The target is Regulation of enolase protein 1 from Obtectomera, possibly a single domain of it.

Target sequence: MQVCVEANFEELYDQAGVMIYSDEKHWLKAGIEFNDGQPMIASVLTNELSDWATGIFTGNPGKFWMRITRVDRVICVKYSTDKIAWHLLRLCPYHEVDKYFVGVFSCSPKRENLKVIFRELSFSVPQEDILHSN

Starting minibinder sequence: MRRRRLRITVRPLRGPDGSITAFIFVDGDYSDVLEVHSSADSVVISARDFEIRLRPDSAEVPLGPDAEDVTITVYDDDDDEIEVTLVDASQ

The two are predicted to dock like this:
């Protein structure tokens, strides 16, 4: 799945991106989360317990593309600011299930109105080399 | 020409601080825009053909002119399907 995300991440814990969901104990979300006074590229993998990873977002946080790909039991999440160069956000195993949901998410726990625009939502077959290809 | 049936599943995932994360699953490609307005206790999802208004205990769906081309399913925190209140979008 690939999508364009447009938002103004200004308040603590403003967040939006892509998500894979199986049940309350097995999901992954990845995108921008505003933290430490700046937009961070972040992910949470929940496999009974949660882990959280963050990094510096490079580029315009107001408009970016995300791609989440599953091949067998592996999830690869990438992001791009120009649809040309894609940066690896996360590569991880995922819970083995036959049925799961892939979509988009948003959350704004600290303010009244985070506006997020999702556009260009599309599904395609995985690339041959999901780690090193654009 | 056959119109594509759009399936949208929404999951208001509740965080430990009582916040609502809107998870929106679209079954297939979606060429239009999804506009999502998130607040601490409510989410509004807007598109050309539909709107979904989520609060902790309710879901409202104003029907647009093309509402029958869209299937909307909303789940609660226990993954139980909640009843959606249909409202006339012409109001």
């Amino acid at each position: 799945m690939q999508v364009c995300v447009e938002a103004n991440f200004e308040e603590l814990y403003d967040q939006a991106g892509v998500m894979i969901y199986s049940d309350e104990k097995h999901w992954l979300k990845a995108g921008i989360e505003f933290n430490d006074g700046q937009p961070m590229i972040a992910s949470v993998l929940t496999n009974e317990l949660s882990d959280w990873a963050t990094g510096i977002f490079t580029g315009n946080p107001g408009k970016f593309w995300m791609r989440i790909t599953r091949v067998d039991r592996v999830i690869c999440v990438k992001y791009s600011t120009d649809k040309i160069a894609w940066h690896l956000l996360r590569l991880c195993p995922y819970h083995e299930v036959d049925k799961y949901f892939v979509g988009v998410f948003s959350c704004s726990p600290k303010r009244e109105n985070l506006k997020v625009i999702f556009r260009e939502l599309s599904f395609s077959v995985p690339q041959e080399d999901i780690l090193h290809s654009n | 020409m056959r119109r594509r049936r759009l399936r949208i599943t929404v999951r208001p995932l509740r965080g430990p601080d009582g916040s609502i994360t809107a998870f929106i699953f679209v079954d297939g490609d979606y060429s239009d825009v999804l506009e999502v307005h998130s607040s601490a206790d409510s989410v509004v999802i807007s598109a050309r053909d539909f709107e979904i208004r989520l609060r902790p205990d309710s879901a409202e769906v104003p029907l647009g002119p093309d509402a029958e081309d869209v299937t909307i399913t909303v789940y609660d925190d226990d993954d139980d399907e909640i009843e959606v209140t249909l409202v006339d979008a012409s109001q």

All structures and outcomes described here are a model's predictions, and none has been checked by experiment.

What happens when the binder takes Phe25Glu and Leu34Lys together? Phe25 rests against the target's Phe101 and Val102, while Leu34 forms a backbone hydrogen bond with target Phe118. The pair is predicted to destabilize the complex greatly, and the starting design remains the running best. The model can no longer place the binder reliably. A carboxylate may suit that nonpolar patch poorly, but Lys34 could also be responsible.

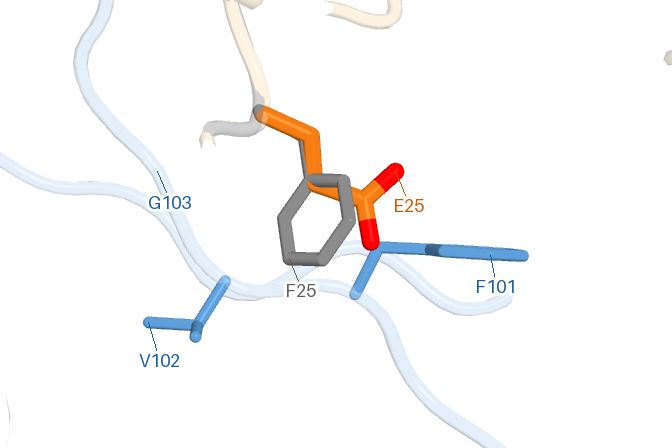
Phe25Glu beside target Phe101, Val102 and Gly103, with the old side chain gray, the new one orange and target residues blue. Each close-up shows one of several predicted models, with close polar atoms joined by dashes; the text goes by what most predictions agree on, which may be fewer bonds.

How do Thr21Glu, Tyr30Phe and Asp79Gly fare? Binder Thr21 touches target Phe105 and Cys107, Tyr30 bonds backbone to backbone with target Leu121, and Asp79 hydrogen-bonds to target Tyr21. Predicted stability stays about the same, so none is kept. Glu21 trades Phe105 for a salt bridge with target Lys29, and Phe30 retains the backbone bond. Gly79 loses its hold on the target, and binder Leu13 leaves target Met19. Gains and losses may cancel.

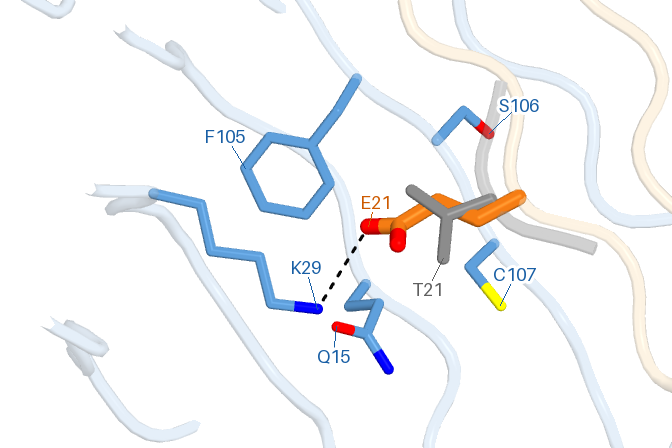
Thr21Glu with target Lys29, Phe105 and Cys107.

What about Phe23Leu, Val33Glu and Ala40Pro? Binder Phe23 lies across the target's Met19, Tyr21 and Phe101 to Gly103, Val33 meets target Arg119, and Ala40 has a backbone bond to target Ser108. This design is predicted to stabilize the complex and becomes the running best.

On the target, Leu23 keeps only Met19 and Tyr21, while Glu33 touches Ile117 and forms a salt bridge with Arg119. Pro40 gives up the backbone bond and nestles against target Pro109, Arg111 and Glu112. Binder Leu13 again leaves Met19. Charge pairing and a stiffer loop are plausible benefits, though no single change can be credited.

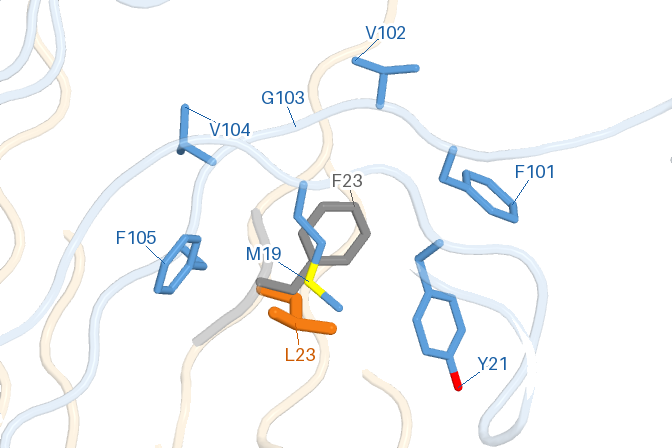
Phe23Leu among target Met19, Tyr21 and Phe101 to Phe105.

What does Ala22Leu do in the binder's second strand? Ala22 makes a backbone hydrogen bond with target Ser106. The model predicts that the change destabilizes the complex, and it is dropped. The bond survives, but binder Tyr30 stops leaning on target Leu121, and binder Ser38 on target Cys107. The larger side chain probably nudges the binder out of position.

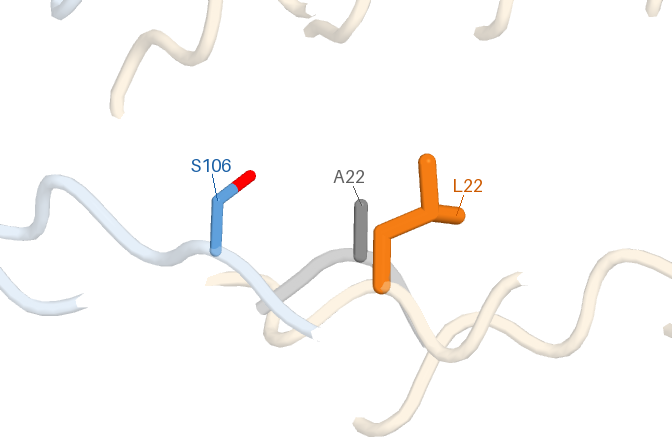
Ala22Leu next to target Ser106.

How does the third strand respond to His37Gln? Binder His37 hydrogen-bonds to target Asn113 and lies against both it and Lys115. The complex is predicted to be about as stable as before, and histidine stays. Gln37 touches only Lys115, which suggests that the bond to Asn113 adds little.

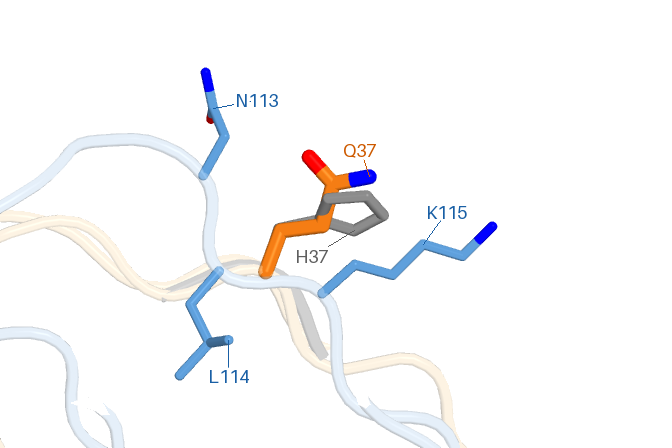
His37Gln with target Asn113, Leu114 and Lys115.

What follows from Glu35Ala, further back along that strand? Binder Glu35 lies against target Lys115 and forms a salt bridge with it. No real change in stability is predicted, and the running best stands. Ala35 only grazes the target's Lys115 to Ile117, and binder His37 loses its bond to Asn113. The salt bridge may be worth little because water competes for both charges.

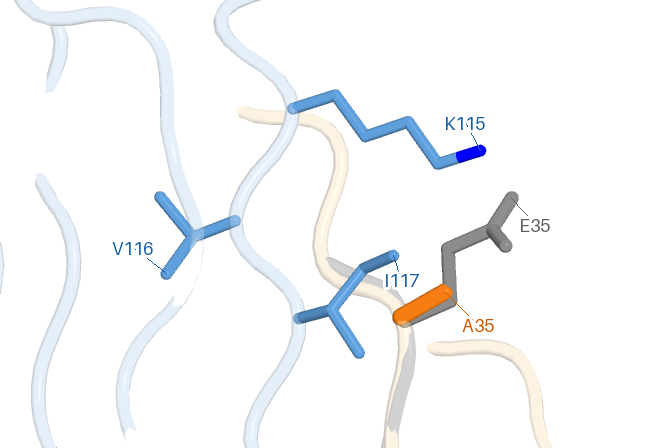
Glu35Ala beside target Lys115, Val116 and Ile117.

And if the change is His37Thr? It replaces the same binder histidine that meets target Asn113 and Lys115. Predicted stability is again level, so threonine is not adopted. Thr37 touches Asn113 without the hydrogen bond, and binder Val36 gains contact with target Ser106. Position 37 appears to accept several polar side chains.

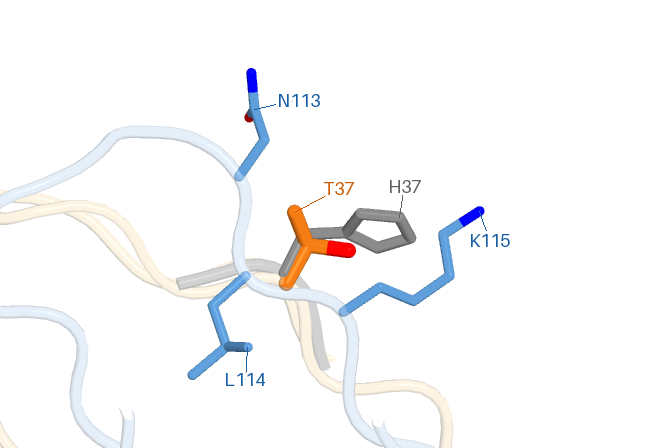
His37Thr with target Asn113, Leu114 and Lys115.

What comes of combining Glu33Tyr, Val36Gln and Asp77Lys? Binder Glu33 touches target Ile117 and pairs with Arg119. Val36 sits against target Phe118 with a backbone bond to Val116, and Asp77 just brushes target Glu24. Together the changes are predicted to destabilize the complex, and all are discarded.

Tyr33 touches Arg119 without a salt bridge, Gln36 keeps valine's contacts and adds a hydrogen bond to target Ser106, and Lys77 stays peripheral. Binder His37 loses Asn113, though binder Thr9 and Glu35 gain contacts. The lost charge pair or a polar amide beside Phe118 could explain the result.

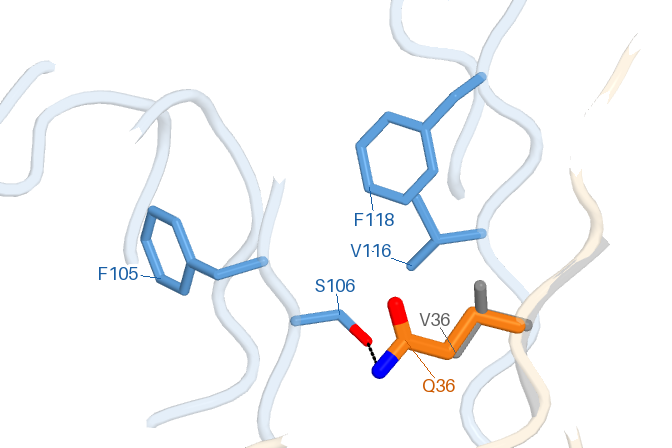
Val36Gln with target Ser106, Val116 and Phe118.

Where does Phe25Arg lead? In the running best, binder Phe25 covers the target's Tyr21 and Phe101 to Gly103. The prediction is for essentially unchanged stability, and phenylalanine is retained. Arg25 touches only Phe101, and binder Asp29 slips from target Ser122. However, binder Thr9 and Arg11 reach Phe101, and Leu13 regains target Met19. Arginine's long hydrocarbon stem and these neighbors may compensate for the ring, so the earlier Glu25 and Lys34 result need not mean that every charge is excluded here.

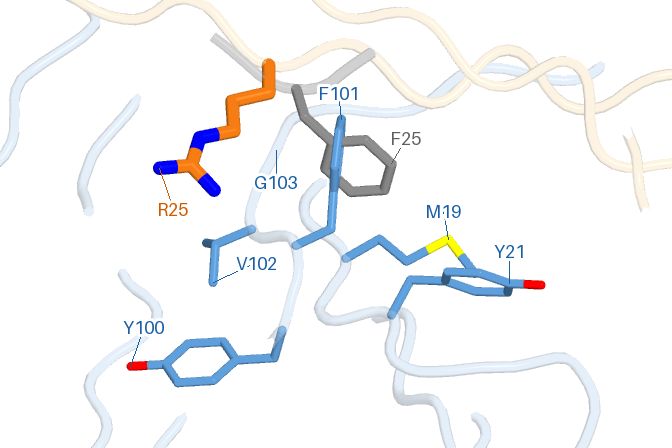
Phe25Arg near target Tyr21, Phe101, Val102 and Gly103.

What is the effect of Gly28Gln in a binder loop? Gly28 has only glancing contact with target Leu121 and Phe123. Glutamine is predicted to stabilize the complex, giving a new running best. Its contact with those residues is just as faint, so the interface does not explain the gain. It may instead restrain the loop.

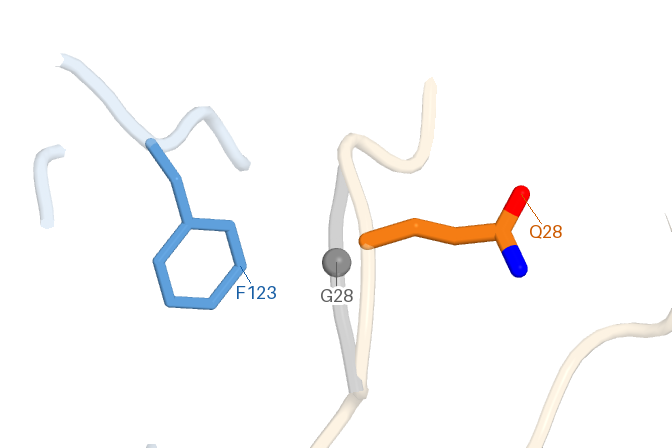
Gly28Gln near target Phe123.

How does Gln28Leu compare? Binder Gln28 skims target Leu121 and Phe123. A less stable complex is predicted, so glutamine stays. Leu28 merely brushes Phe123. The position may be largely exposed to water, which would suit a polar side chain better than a greasy one with little to bury against.

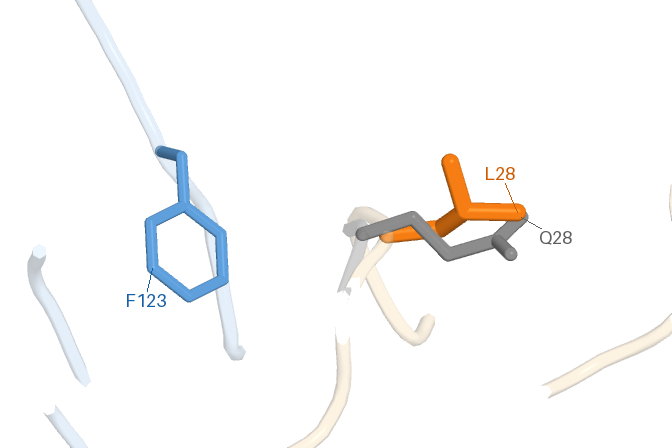
Gln28Leu near target Phe123.

What do Pro12Leu and Val26Leu bring? Pro12, in the binder's first strand, has no lasting target contact, while Val26 rests on target Leu121. The pair is predicted to stabilize the complex, and both are carried forward. Leu12 remains off the interface and Leu26 still meets Leu121. Removing proline may make the strand more regular, or the longer Leu26 may fit more snugly, but this design cannot separate the two.

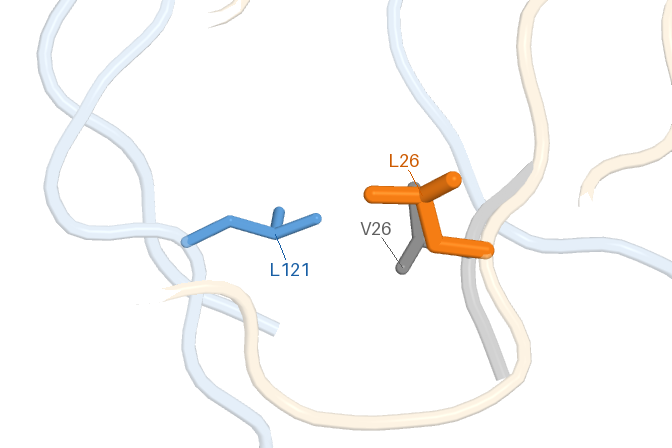
Val26Leu against target Leu121.

What happens with Leu23Trp? Binder Leu23 contacts target Met19 and Tyr21. The swap leaves predicted stability about where it was and is not kept. Trp23 holds both and reaches target Trp27, while binder Thr9, Arg11 and Phe25 gain contacts. In exchange, binder Thr21 loses target Phe105, Tyr30 stops leaning on target Leu121, and Ala22 loses its backbone bond to target Ser106. The big ring seems to add surface at the expense of strand pairing.

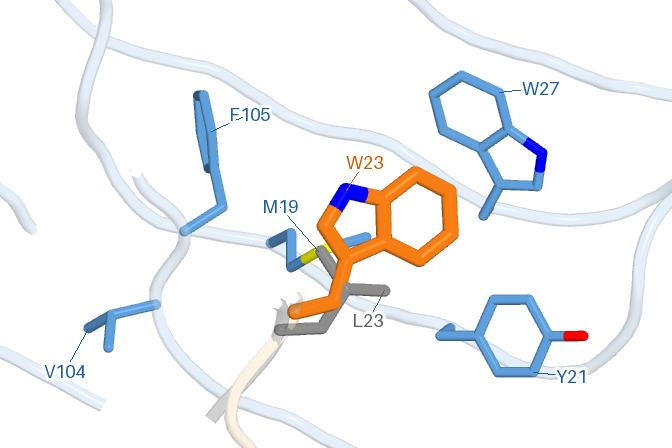
Leu23Trp with target Met19, Tyr21 and Trp27.

How do Gly15Asn, Asp76Ser and Val87Leu play out? None of the original binder residues touches the target steadily. The design is predicted to neither stabilize nor destabilize the complex appreciably, and it is set aside. Asn15 grazes target Cys107 and the others remain clear of the interface, which probably explains the indifference.

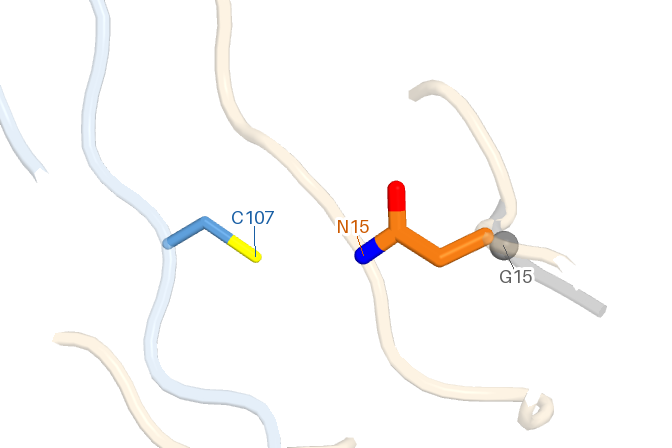
Gly15Asn near target Cys107.

What if Leu23Trp comes with Ser58Arg and Glu60Gln? Binder Leu23 sits on target Met19 and Tyr21, while Ser58 and Glu60 make no lasting target contact. Once more the predicted stability hardly moves, and the running best is unchanged. Trp23 again reaches target Trp27 with the same losses, including the backbone bond to Ser106. Arg58 and Gln60 stay away from the target and seem to add nothing.

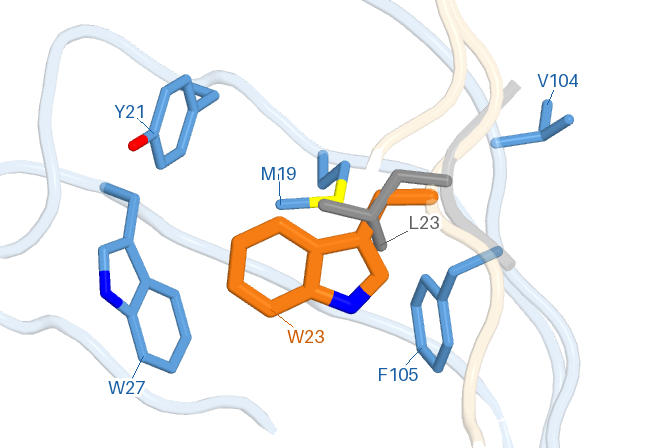
Leu23Trp among target Met19, Tyr21, Trp27 and Phe105.

What does Asp88Pro do near the binder's C-terminus? Asp88 lies in a loop with no steady target contact. The model predicts a similarly stable complex, so aspartate stays. Pro88 is also off the interface, where it presumably has little influence.

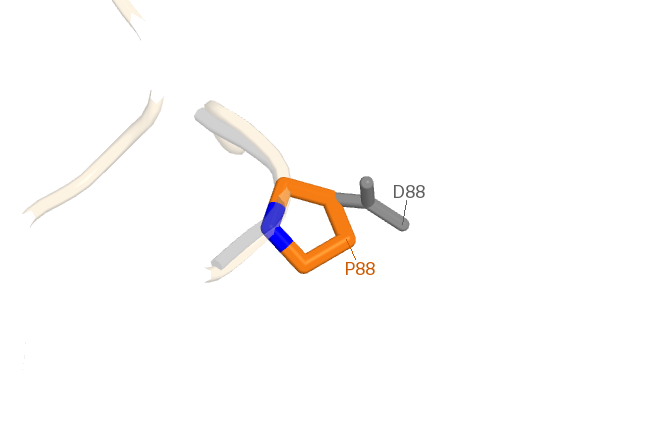
Asp88Pro, with no target residue close enough to be drawn.

The best design overall carries Pro12Leu, Phe23Leu, Val26Leu, Gly28Gln, Val33Glu and Ala40Pro. It is predicted to form a far more stable complex than the starting design, and the model is confident about its interface.

Final sequence: MRRRRLRITVRLLRGPDGSITALIFLDQDYSDELEVHSSPDSVVISARDFEIRLRPDSAEVPLGPDAEDVTITVYDDDDDEIEVTLVDASQ

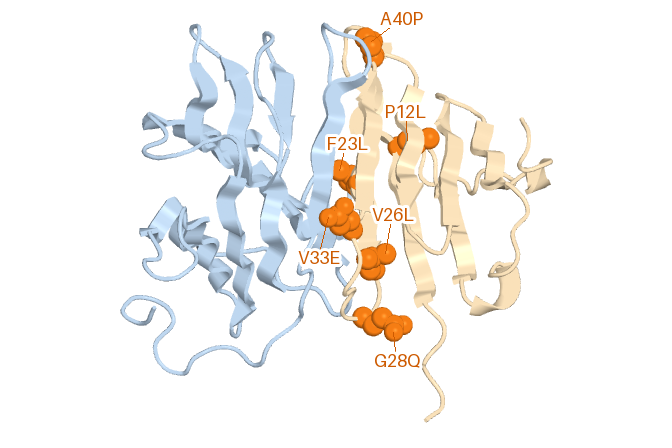
The final complex, with the target pale blue, the binder pale orange and side chains that differ from the start shown as orange spheres.

The predictions favor a binder that pairs its backbone with the target's strands. Binder positions 22 and 24 bond to target Ser106 and Val104, while 30, 34, 36 and 38 bond to target Leu121, Phe118, Val116 and Leu114. Around this frame, they favor small alanine at 22 and nonpolar side chains at 23, 25 and 26, facing target Met19, Tyr21, Phe101 and Leu121. Extra bulk at 23 brings no net gain, and arginine is tolerated at 25.

Glutamine is preferred at binder position 28. Glutamate at 33 opposite target Arg119, proline at 40 against the target's Pro109 to Glu112 loop, and leucines at 12 and 26 are also favored, though each is supported only as part of a group. Positions 35 and 37 are forgiving. The predictions argue against leucine at 22 or 28, against Glu25 with Lys34, and against Tyr33 with Gln36 and Lys77.